Engineer: The target is a DUF6876 domain-containing protein: MLTESGLRQFTGTTQWFRHLSGYLYTDGVQYVAEQGGAYWLLDKILFITRAKARLQEFGVWKLSVREDHTAQLVCEDGNYHKLYDEKIDWTDFPLKKIELWFENGVLILPSEH

The starting binder is a nanobody: QVQLQESGGGLVQAGGSLRLSCAASGYDFSSSSNGWYRQAPGKEREFVAAIFSSGIAAYADSVKGRFTISRDNAKNTVYLQMNSLKPEDTAVYYCAARVISRSGARNYWGQGTQVTVSS

The two are predicted to dock like this:
């Protein structure tokens, strides 16, 4: 089960995994996807990034989940300019929010930078 | 059981076109992502194009503007329209599916179809 305390164990990166988009993701991101039932989120981020050149340099991806199970997925650049914004109609993602960074072709947890 | 069967490969002269098809079965096609990879002799398999369940498509830089990925949910089929072909497009082309289940996400591969572009 995905927890905030479980996320804290990922302070460095020891494994990378190839994604169908051609990008990589880390063992910390895999933990989020497996324990949070969030492979849909990982796939959405990476395929959208492959499709939109402005997202490919650096992106801060934020998912915010509301009590009614709707959510908002936002990508910002390093200066808080919004690059992408999408309403998610339903999710059972277990945390109120999660932040993932896309940098140098790799999706990572902020703690793994 | 996930099965992917590619067809439509062949020999074509540079500047020509081919359309690849991938018939899919054994998973929820409309809710999954599909893609095409290729592998030239002595090289690693490389990303060509992908389309995810929403219909958003992505392409490798080397094929943008020449290749178009599409799908037909009624036929459980993914297509790759390849135009303005170049000798460097010569490769075995593999259909891929990314299937999400409660046990995780897995990539599945077809057997491949040969595309040869002659100068």
């Amino acid at each position: 089960m995905l927890t905030e305390s479980g996320l804290r164990q990922f302070t460095g990166t020891t494994q990378w995994f190839r994604h169908l988009s051609g990008y990589l993701y880390t063992d910390g991101v895999q933990y989020v996807a497996e324990q949070g039932g969030a492979y849909w989120l990982l796939d959405k981020i990476l395929f959208i990034t492959r499709a939109k050149a402005r997202l490919q340099e650096f992106g801060v991806w934020k998912l915010s989940v509301r009590e009614d199970h709707t959510a908002q997925l936002v990508c910002e650049d390093g200066n808080y300019h919004k690059l992408y914004d999408e309403k998610i109609d339903w999710t059972d993602f277990p945390l109120k929010k999660i932040e993932l960074w896309f940098e140098n072709g790799v999706l990572i947890l902020p703690s793994e930078h | 059981q996930v099965q992917l069967q590619e067809s439509g490969g062949g020999l074509v002269q540079a500047g020509g076109s081919l359309r690849l098809s991938c018939a899919a079965s054994g998973y929820d096609f409309s809710s999954s992502s599909n893609g095409w990879y290729r592998q030239a002799p002595g090289k690693e398999r490389e990303f060509v194009a992908a389309i995810f369940s929403s219909g958003i498509a992505a392409y490798a830089d080397s094929v943008k503007g020449r290749f178009t990925i599409s799908r037909d949910n009624a036929k459980n089929t993914v297509y790759l329209q390849m135009n303005s072909l170049k000798p460097e497009d010569t490769a075995v082309y593999y259909c891929a599916a990314r299937v999400i289940s409660r046990s995780g996400a897995r990539n599945y591969w077809g057997q491949g179809t040969q595309v040869t572009v002659s100068s």

Where do they meet?

Analyst: The structures and binding changes discussed here are all computed, not measured. Numbering runs sequentially along each chain, without an antibody scheme. The site includes a target loop carrying Leu20 and a helical surface bearing Tyr39, Asp43 and Phe47. The binder's CDR3 reaches the first three, with its Arg98 forming a salt bridge to the aspartate, while CDR2 covers the phenylalanine. Each variant is compared with the parent sequence, the best design so far.

Engineer: Is binding impaired by I100S?

Analyst: Yes, it's predicted to be impaired. Ile100 in CDR3 rests against target Tyr39, and with serine the binder has no reliable pose. A small polar side chain probably covers the aromatic ring less well.

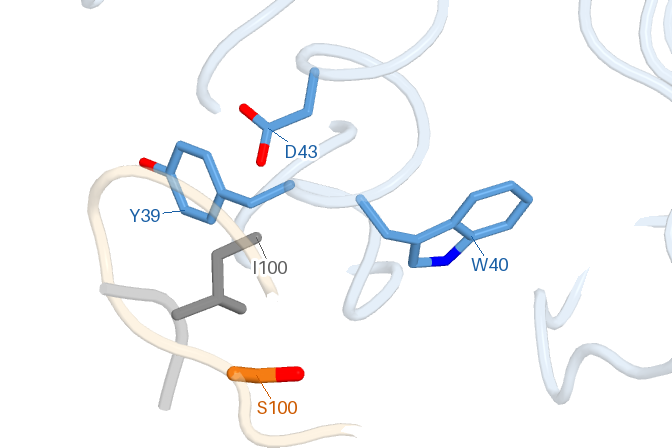
I100S beside target Tyr39, Trp40 and Asp43, with the old side chain gray, the new one orange and target residues blue. Each close-up shows one of several predicted models, with close polar atoms joined by dashes; the discussion ignores those that don't recur across predictions.

Engineer: Does the S33I+S54N+R98W variant lose or gain affinity?

Analyst: It loses predicted affinity. In the parent sequence, Ser33 in CDR1 grazes target Leu20 and Phe47, Ser54 in CDR2 has no stable partner, and Arg98 lies against target His19, Leu20 and Asp43. The variant can't be placed with confidence. Tryptophan cannot keep the salt bridge, a plausible cost, but no substitution is isolated.

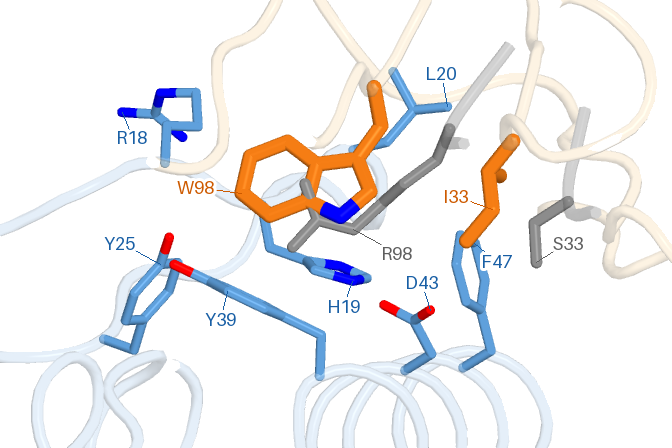
R98W and S33I with target His19, Leu20, Asp43 and Phe47.

Engineer: Is this binder improved by A105R+N107D?

Analyst: It appears not; modelled binding worsens. In CDR3, Ala105 sits against target Tyr39, and Asn107 brushes target Arg18 and Leu20. Added bulk or charge may be unwelcome here, though the new contacts are too uncertain to tell.

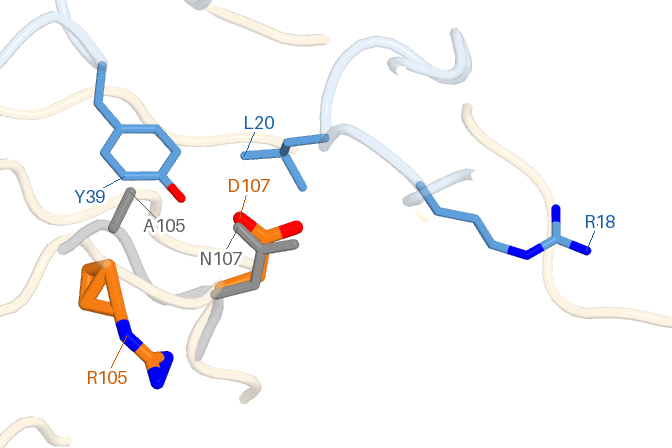
A105R and N107D laid onto the parent's pose, near target Arg18, Leu20 and Tyr39.

Engineer: Does N107L alone impair binding?

Analyst: Yes, in the prediction it does. The binder's asparagine has only light contact with target Arg18 and Leu20, and leucine yields no dependable pose. The polar amide may matter, but such faint contacts don't explain the loss.

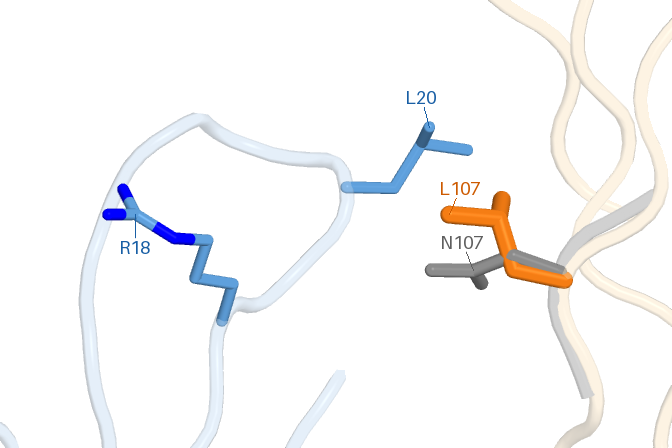
N107L overlaid on the parent's pose, beside target Arg18 and Leu20.

Engineer: Is affinity lost or gained with A58D+A97Q+I100K?

Analyst: The computed affinity drops. Binder Ala58 skims target Phe47 and Ala51, binder Ala97 skims target Leu20, and binder Ile100 leans on target Tyr39. The variant's placement is unresolved. Polar or charged groups may suit these largely nonpolar partners poorly.

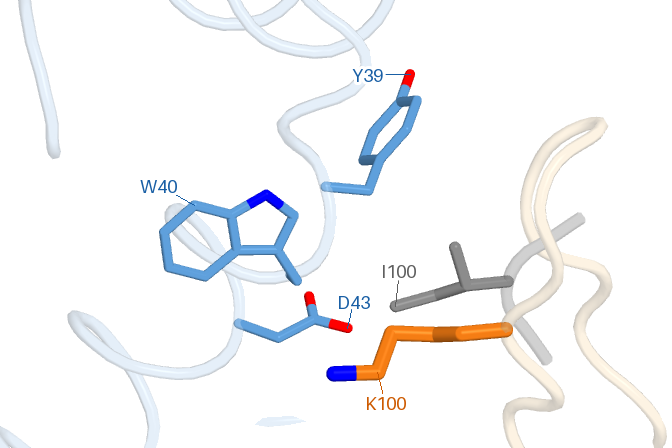
I100K laid onto the parent's pose, with target Tyr39, Trp40 and Asp43.

Engineer: Does A57T improve the binder?

Analyst: It appears not; predicted binding is about the same. Ala57 in CDR2 makes no consistent contact, and threonine only just reaches target Ala51, presumably too lightly to matter. The starting design remains the parent sequence.

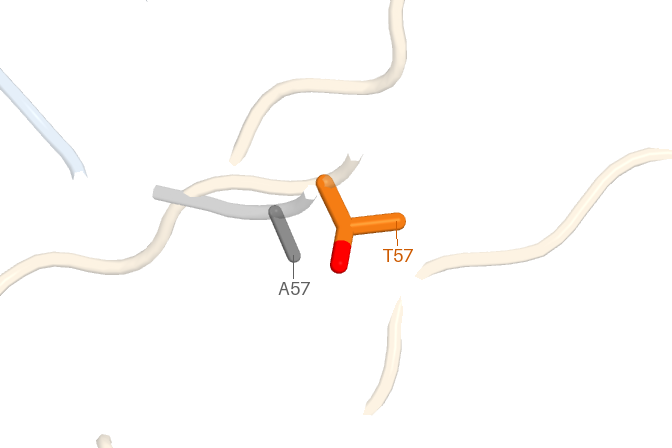
A57T, with no target residue close enough to be drawn.

Engineer: Is binding impaired by A105I?

Analyst: Yes, it's expected to weaken. Binder Ala105 lies against target Tyr39, whereas isoleucine leaves the pose uncertain. Together with the earlier arginine variant, this suggests limited room beside the ring.

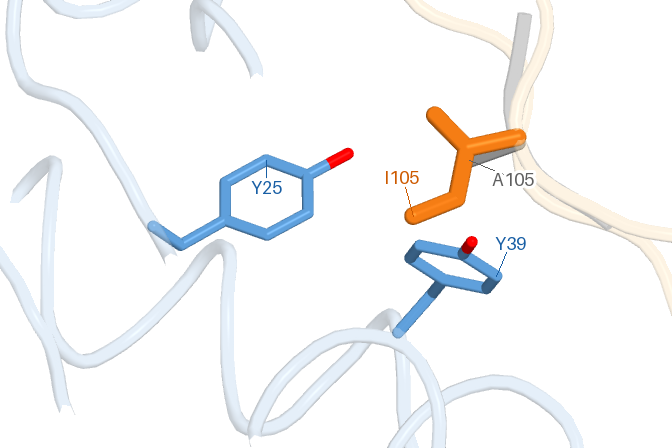
A105I overlaid on the parent's pose, near target Tyr25 and Tyr39.

Engineer: Does S33T lose or gain affinity relative to the parent sequence?

Analyst: It gains predicted affinity. Binder Ser33 hardly reaches target Leu20 and Phe47, but threonine settles against that phenylalanine. Its extra methyl group probably fills a small gap, outweighing the packing lost between binder Arg98 and target His19. S33T is carried forward.

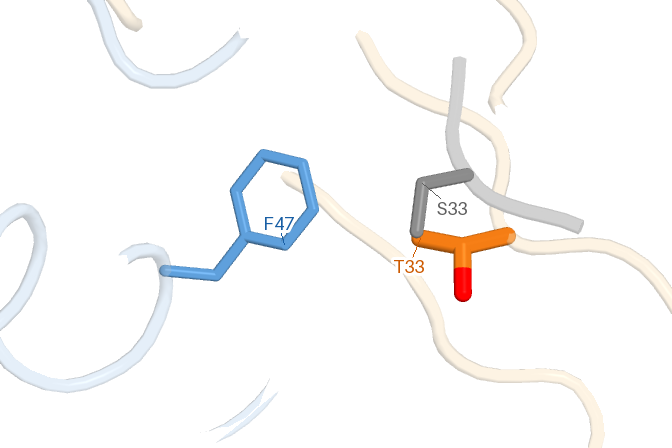
S33T beside target Phe47.

Engineer: Is the new parent sequence improved by I56S+A58V?

Analyst: It appears so, and the predicted gain is large. In CDR2, Ala58 contacts only target Ala51, while valine also reaches target Phe47 and Ile48. Binder Ile56 has no stable contact, and serine just brushes target Lys44. Elsewhere, binder Thr33 gains packing and a hydrogen bond with target Asp43, and binder Arg98 regains target His19, although binder Tyr37 stops packing against target Leu20.

Valine's branched side chain plausibly suits the hydrophobic patch, but the credit belongs to the pair. Both are kept.

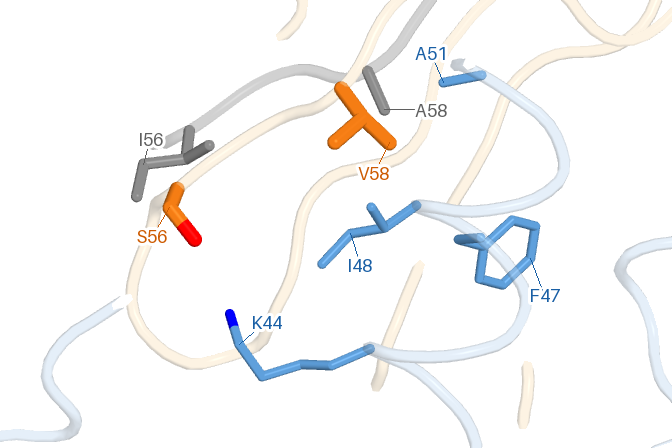
A58V and I56S with target Lys44, Phe47, Ile48 and Ala51.

Engineer: Is binding impaired by S54D+S56Q+I100N?

Analyst: Not at all; it's predicted to be enhanced. Where binder Ser54 has no regular partner, aspartate forms a salt bridge with target Lys44, despite the like charge of target Glu86 nearby. Binder Gln56, longer than serine, hydrogen-bonds to target Lys44 and Tyr84. Binder Asn100 keeps isoleucine's contact with target Tyr39, and binder Phe52 adds one with target Ile48. The new polar links probably help, and all three substitutions join the parent sequence.

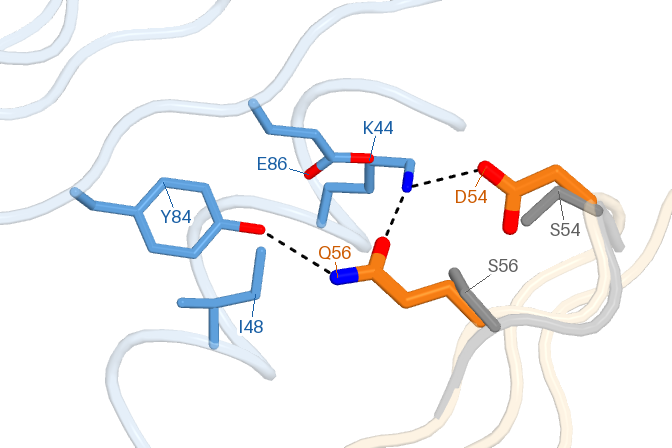
S56Q and S54D with target Lys44, Ile48, Tyr84 and Glu86.

Engineer: Does Q56G+R98L+N100Y lose or gain affinity?

Analyst: It loses affinity in the prediction. Glycine gives up the hydrogen bonds of binder Gln56. Binder Arg98 by now touches target His19, Leu20 and Asp43 and hydrogen-bonds to target Tyr25; leucine keeps only the first two. Binder Asn107 also loses the hydrogen bonds it now makes to the target backbone at Arg18 and Leu20. Binder Tyr100 stays on target Tyr39 and bonds to Asp43, apparently without making up the difference.

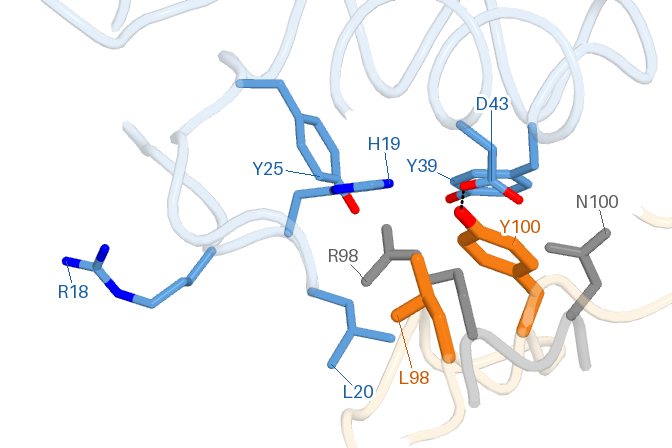
R98L and N100Y with target His19, Leu20, Tyr25, Tyr39 and Asp43.

Engineer: Is this binder improved by Q56R+Y59V+N100L?

Analyst: It appears not; computed binding worsens. Binder Arg56 trades glutamine's partners for salt bridges to target Glu86 and Asp89 and a hydrogen bond to the target's Lys87 backbone. Binder Val59 still grazes target Ala51, and binder Leu100 still meets target Tyr39. Binder Arg98 gains a bond to target His19, while binder Asn107 loses its bond to target Leu20. New salt bridges evidently don't guarantee a gain, and the contacts leave the cause unclear.

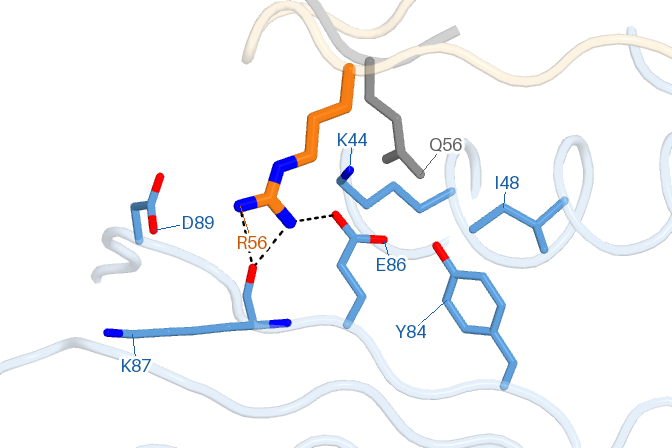
Q56R among target Lys44, Tyr84, Glu86, Lys87 and Asp89.

Engineer: Does A96L+R98Q+N100Y impair binding?

Analyst: Yes, predicted binding is severely impaired. Binder Leu96 contacts target Leu20, as alanine does. Binder Gln98 keeps target Leu20 and bonds to His19, but lacks arginine's reach to Tyr25 and Asp43. Binder Tyr100 again bonds to target Asp43, while binder Asn107 loses its backbone bonds. Crowding at the target loop and the missing arginine could both contribute.

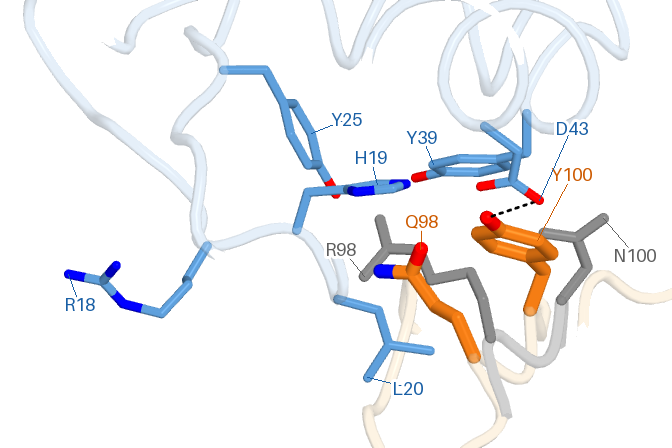
R98Q and N100Y with target His19, Leu20, Tyr25, Tyr39 and Asp43.

Engineer: Is affinity lost or gained with N100Y+S103G+N107G?

Analyst: A loss is predicted. Binder Tyr100 adds target Asp43 to its Tyr39 contact. Binder Ser103 has no steady partner, whereas Gly103 and neighbouring Gly104 bond through their backbones to target Glu34. Binder Arg98 also bonds to target His19. But binder Gly107 scarcely reaches target Leu20 and lacks the amide that holds the target backbone, which may outweigh those additions.

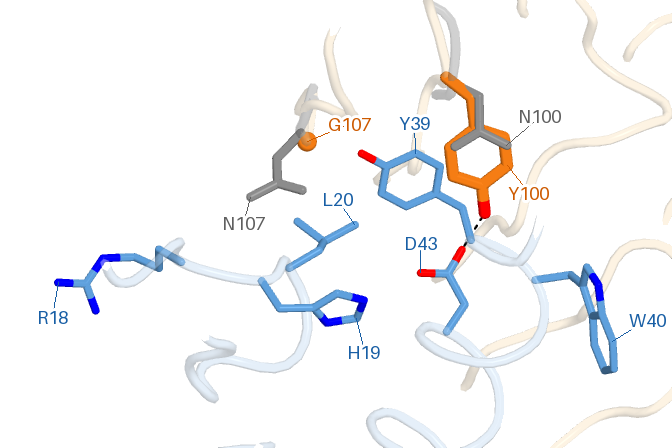
N100Y and N107G with target Arg18, Leu20, Tyr39 and Asp43.

Engineer: Does R98Y+N100F+S103N improve the binder?

Analyst: It appears not; modelled binding weakens. Binder Tyr98 retains target His19, Leu20 and the hydrogen bond to Tyr25, but loses Asp43. Binder Phe100 stays on target Tyr39, position 103 remains unengaged, and binder Asn107 loses its bond to target Arg18. A neutral ring may suit the acidic neighbour less well than arginine, though that substitution isn't isolated.

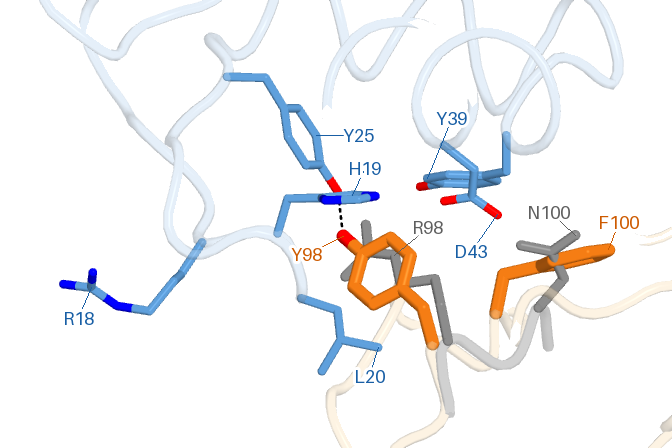
R98Y and N100F with target His19, Leu20, Tyr25, Tyr39 and Asp43.

Engineer: Is binding impaired by F52W?

Analyst: Yes, it's predicted to suffer. Phe52 in CDR2 lies across target Asp43, Lys44, Phe47 and Ile48. Tryptophan keeps them all and hydrogen-bonds to the aspartate's backbone. However, binder Asp54 loses its salt bridge to target Lys44, along with its unfavorable proximity to Glu86, and binder Gln56 loses its bond to target Tyr84. The larger ring may displace its neighbours.

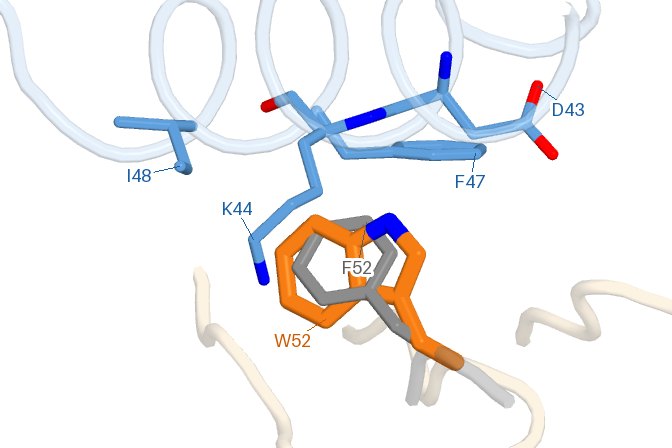
F52W with target Asp43, Lys44, Phe47 and Ile48.

Engineer: Does T33R+V58Y lose or gain affinity?

Analyst: It loses a great deal of predicted affinity. Binder Thr33 bonds to target Asp43 and touches Phe47, while binder Val58 fits against target Phe47, Ile48 and Ala51. No trustworthy pose emerges for the variant. Either replacement may be too large to sit against the helix.

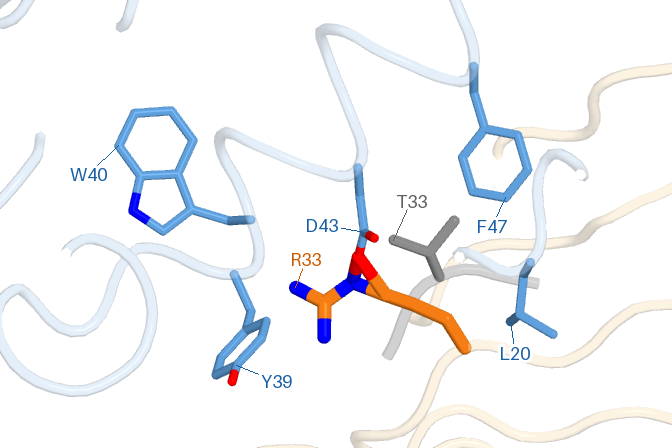
T33R with target Leu20, Tyr39, Asp43 and Phe47.

Engineer: Is this binder improved by A96L alone?

Analyst: It appears not; predicted binding worsens sharply. Leucine still touches target Leu20, but binder Thr33 loses its hold on target Asp43, and binder Asn107 loses its bond to target Arg18. The extra bulk probably wedges the surfaces apart, which could also explain much of the earlier loss with A96L+R98Q+N100Y.

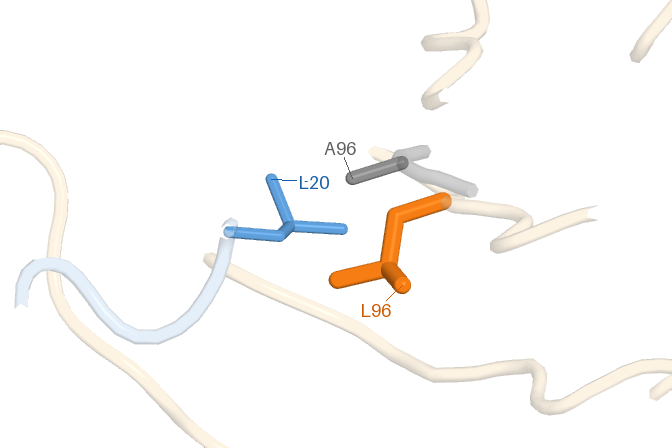
A96L beside target Leu20.

Engineer: Which design ranks highest overall?

Analyst: The one carrying S33T+S54D+I56Q+A58V+I100N, which has a confidently modelled interface and is predicted to bind far better than the start: QVQLQESGGGLVQAGGSLRLSCAASGYDFSSSTNGWYRQAPGKEREFVAAIFSDGQAVYADSVKGRFTISRDNAKNTVYLQMNSLKPEDTAVYYCAARVNSRSGARNYWGQGTQVTVSS

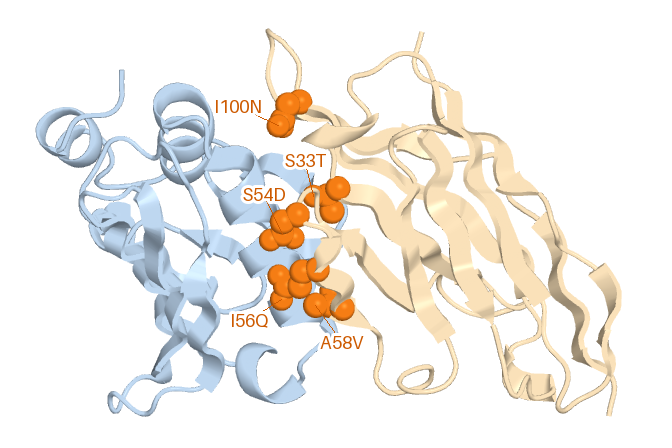
The final complex, with the target pale blue, the binder pale orange and side chains that differ from the start as orange spheres.

Engineer: What does this target want from a binder?

Analyst: Around target Phe47, the predictions favor close packing from the binder's compact Thr33, Ala50 and Val58 and its aromatic Phe52 and framework Phe47. Beside that patch they favor polar partners for target Lys44 and Tyr84, supplied by binder Asp54 and Gln56.

At target Leu20, they favor a small binder Ala96, with Trp109 packing alongside and Tyr37 and Asn107 bonding to the target backbone. The binder's long, basic Arg98 spans from there to target Asp43, and every variant replacing it fares worse, though always with other substitutions. Target Tyr39 is met by binder Ala105 and Asn100, so position 100 needn't be hydrophobic.

The predictions argue against extra bulk at binder positions 52, 105 and especially 96, against large residues at 33 and 58 together, against serine at 100, and against removing the amide at 107.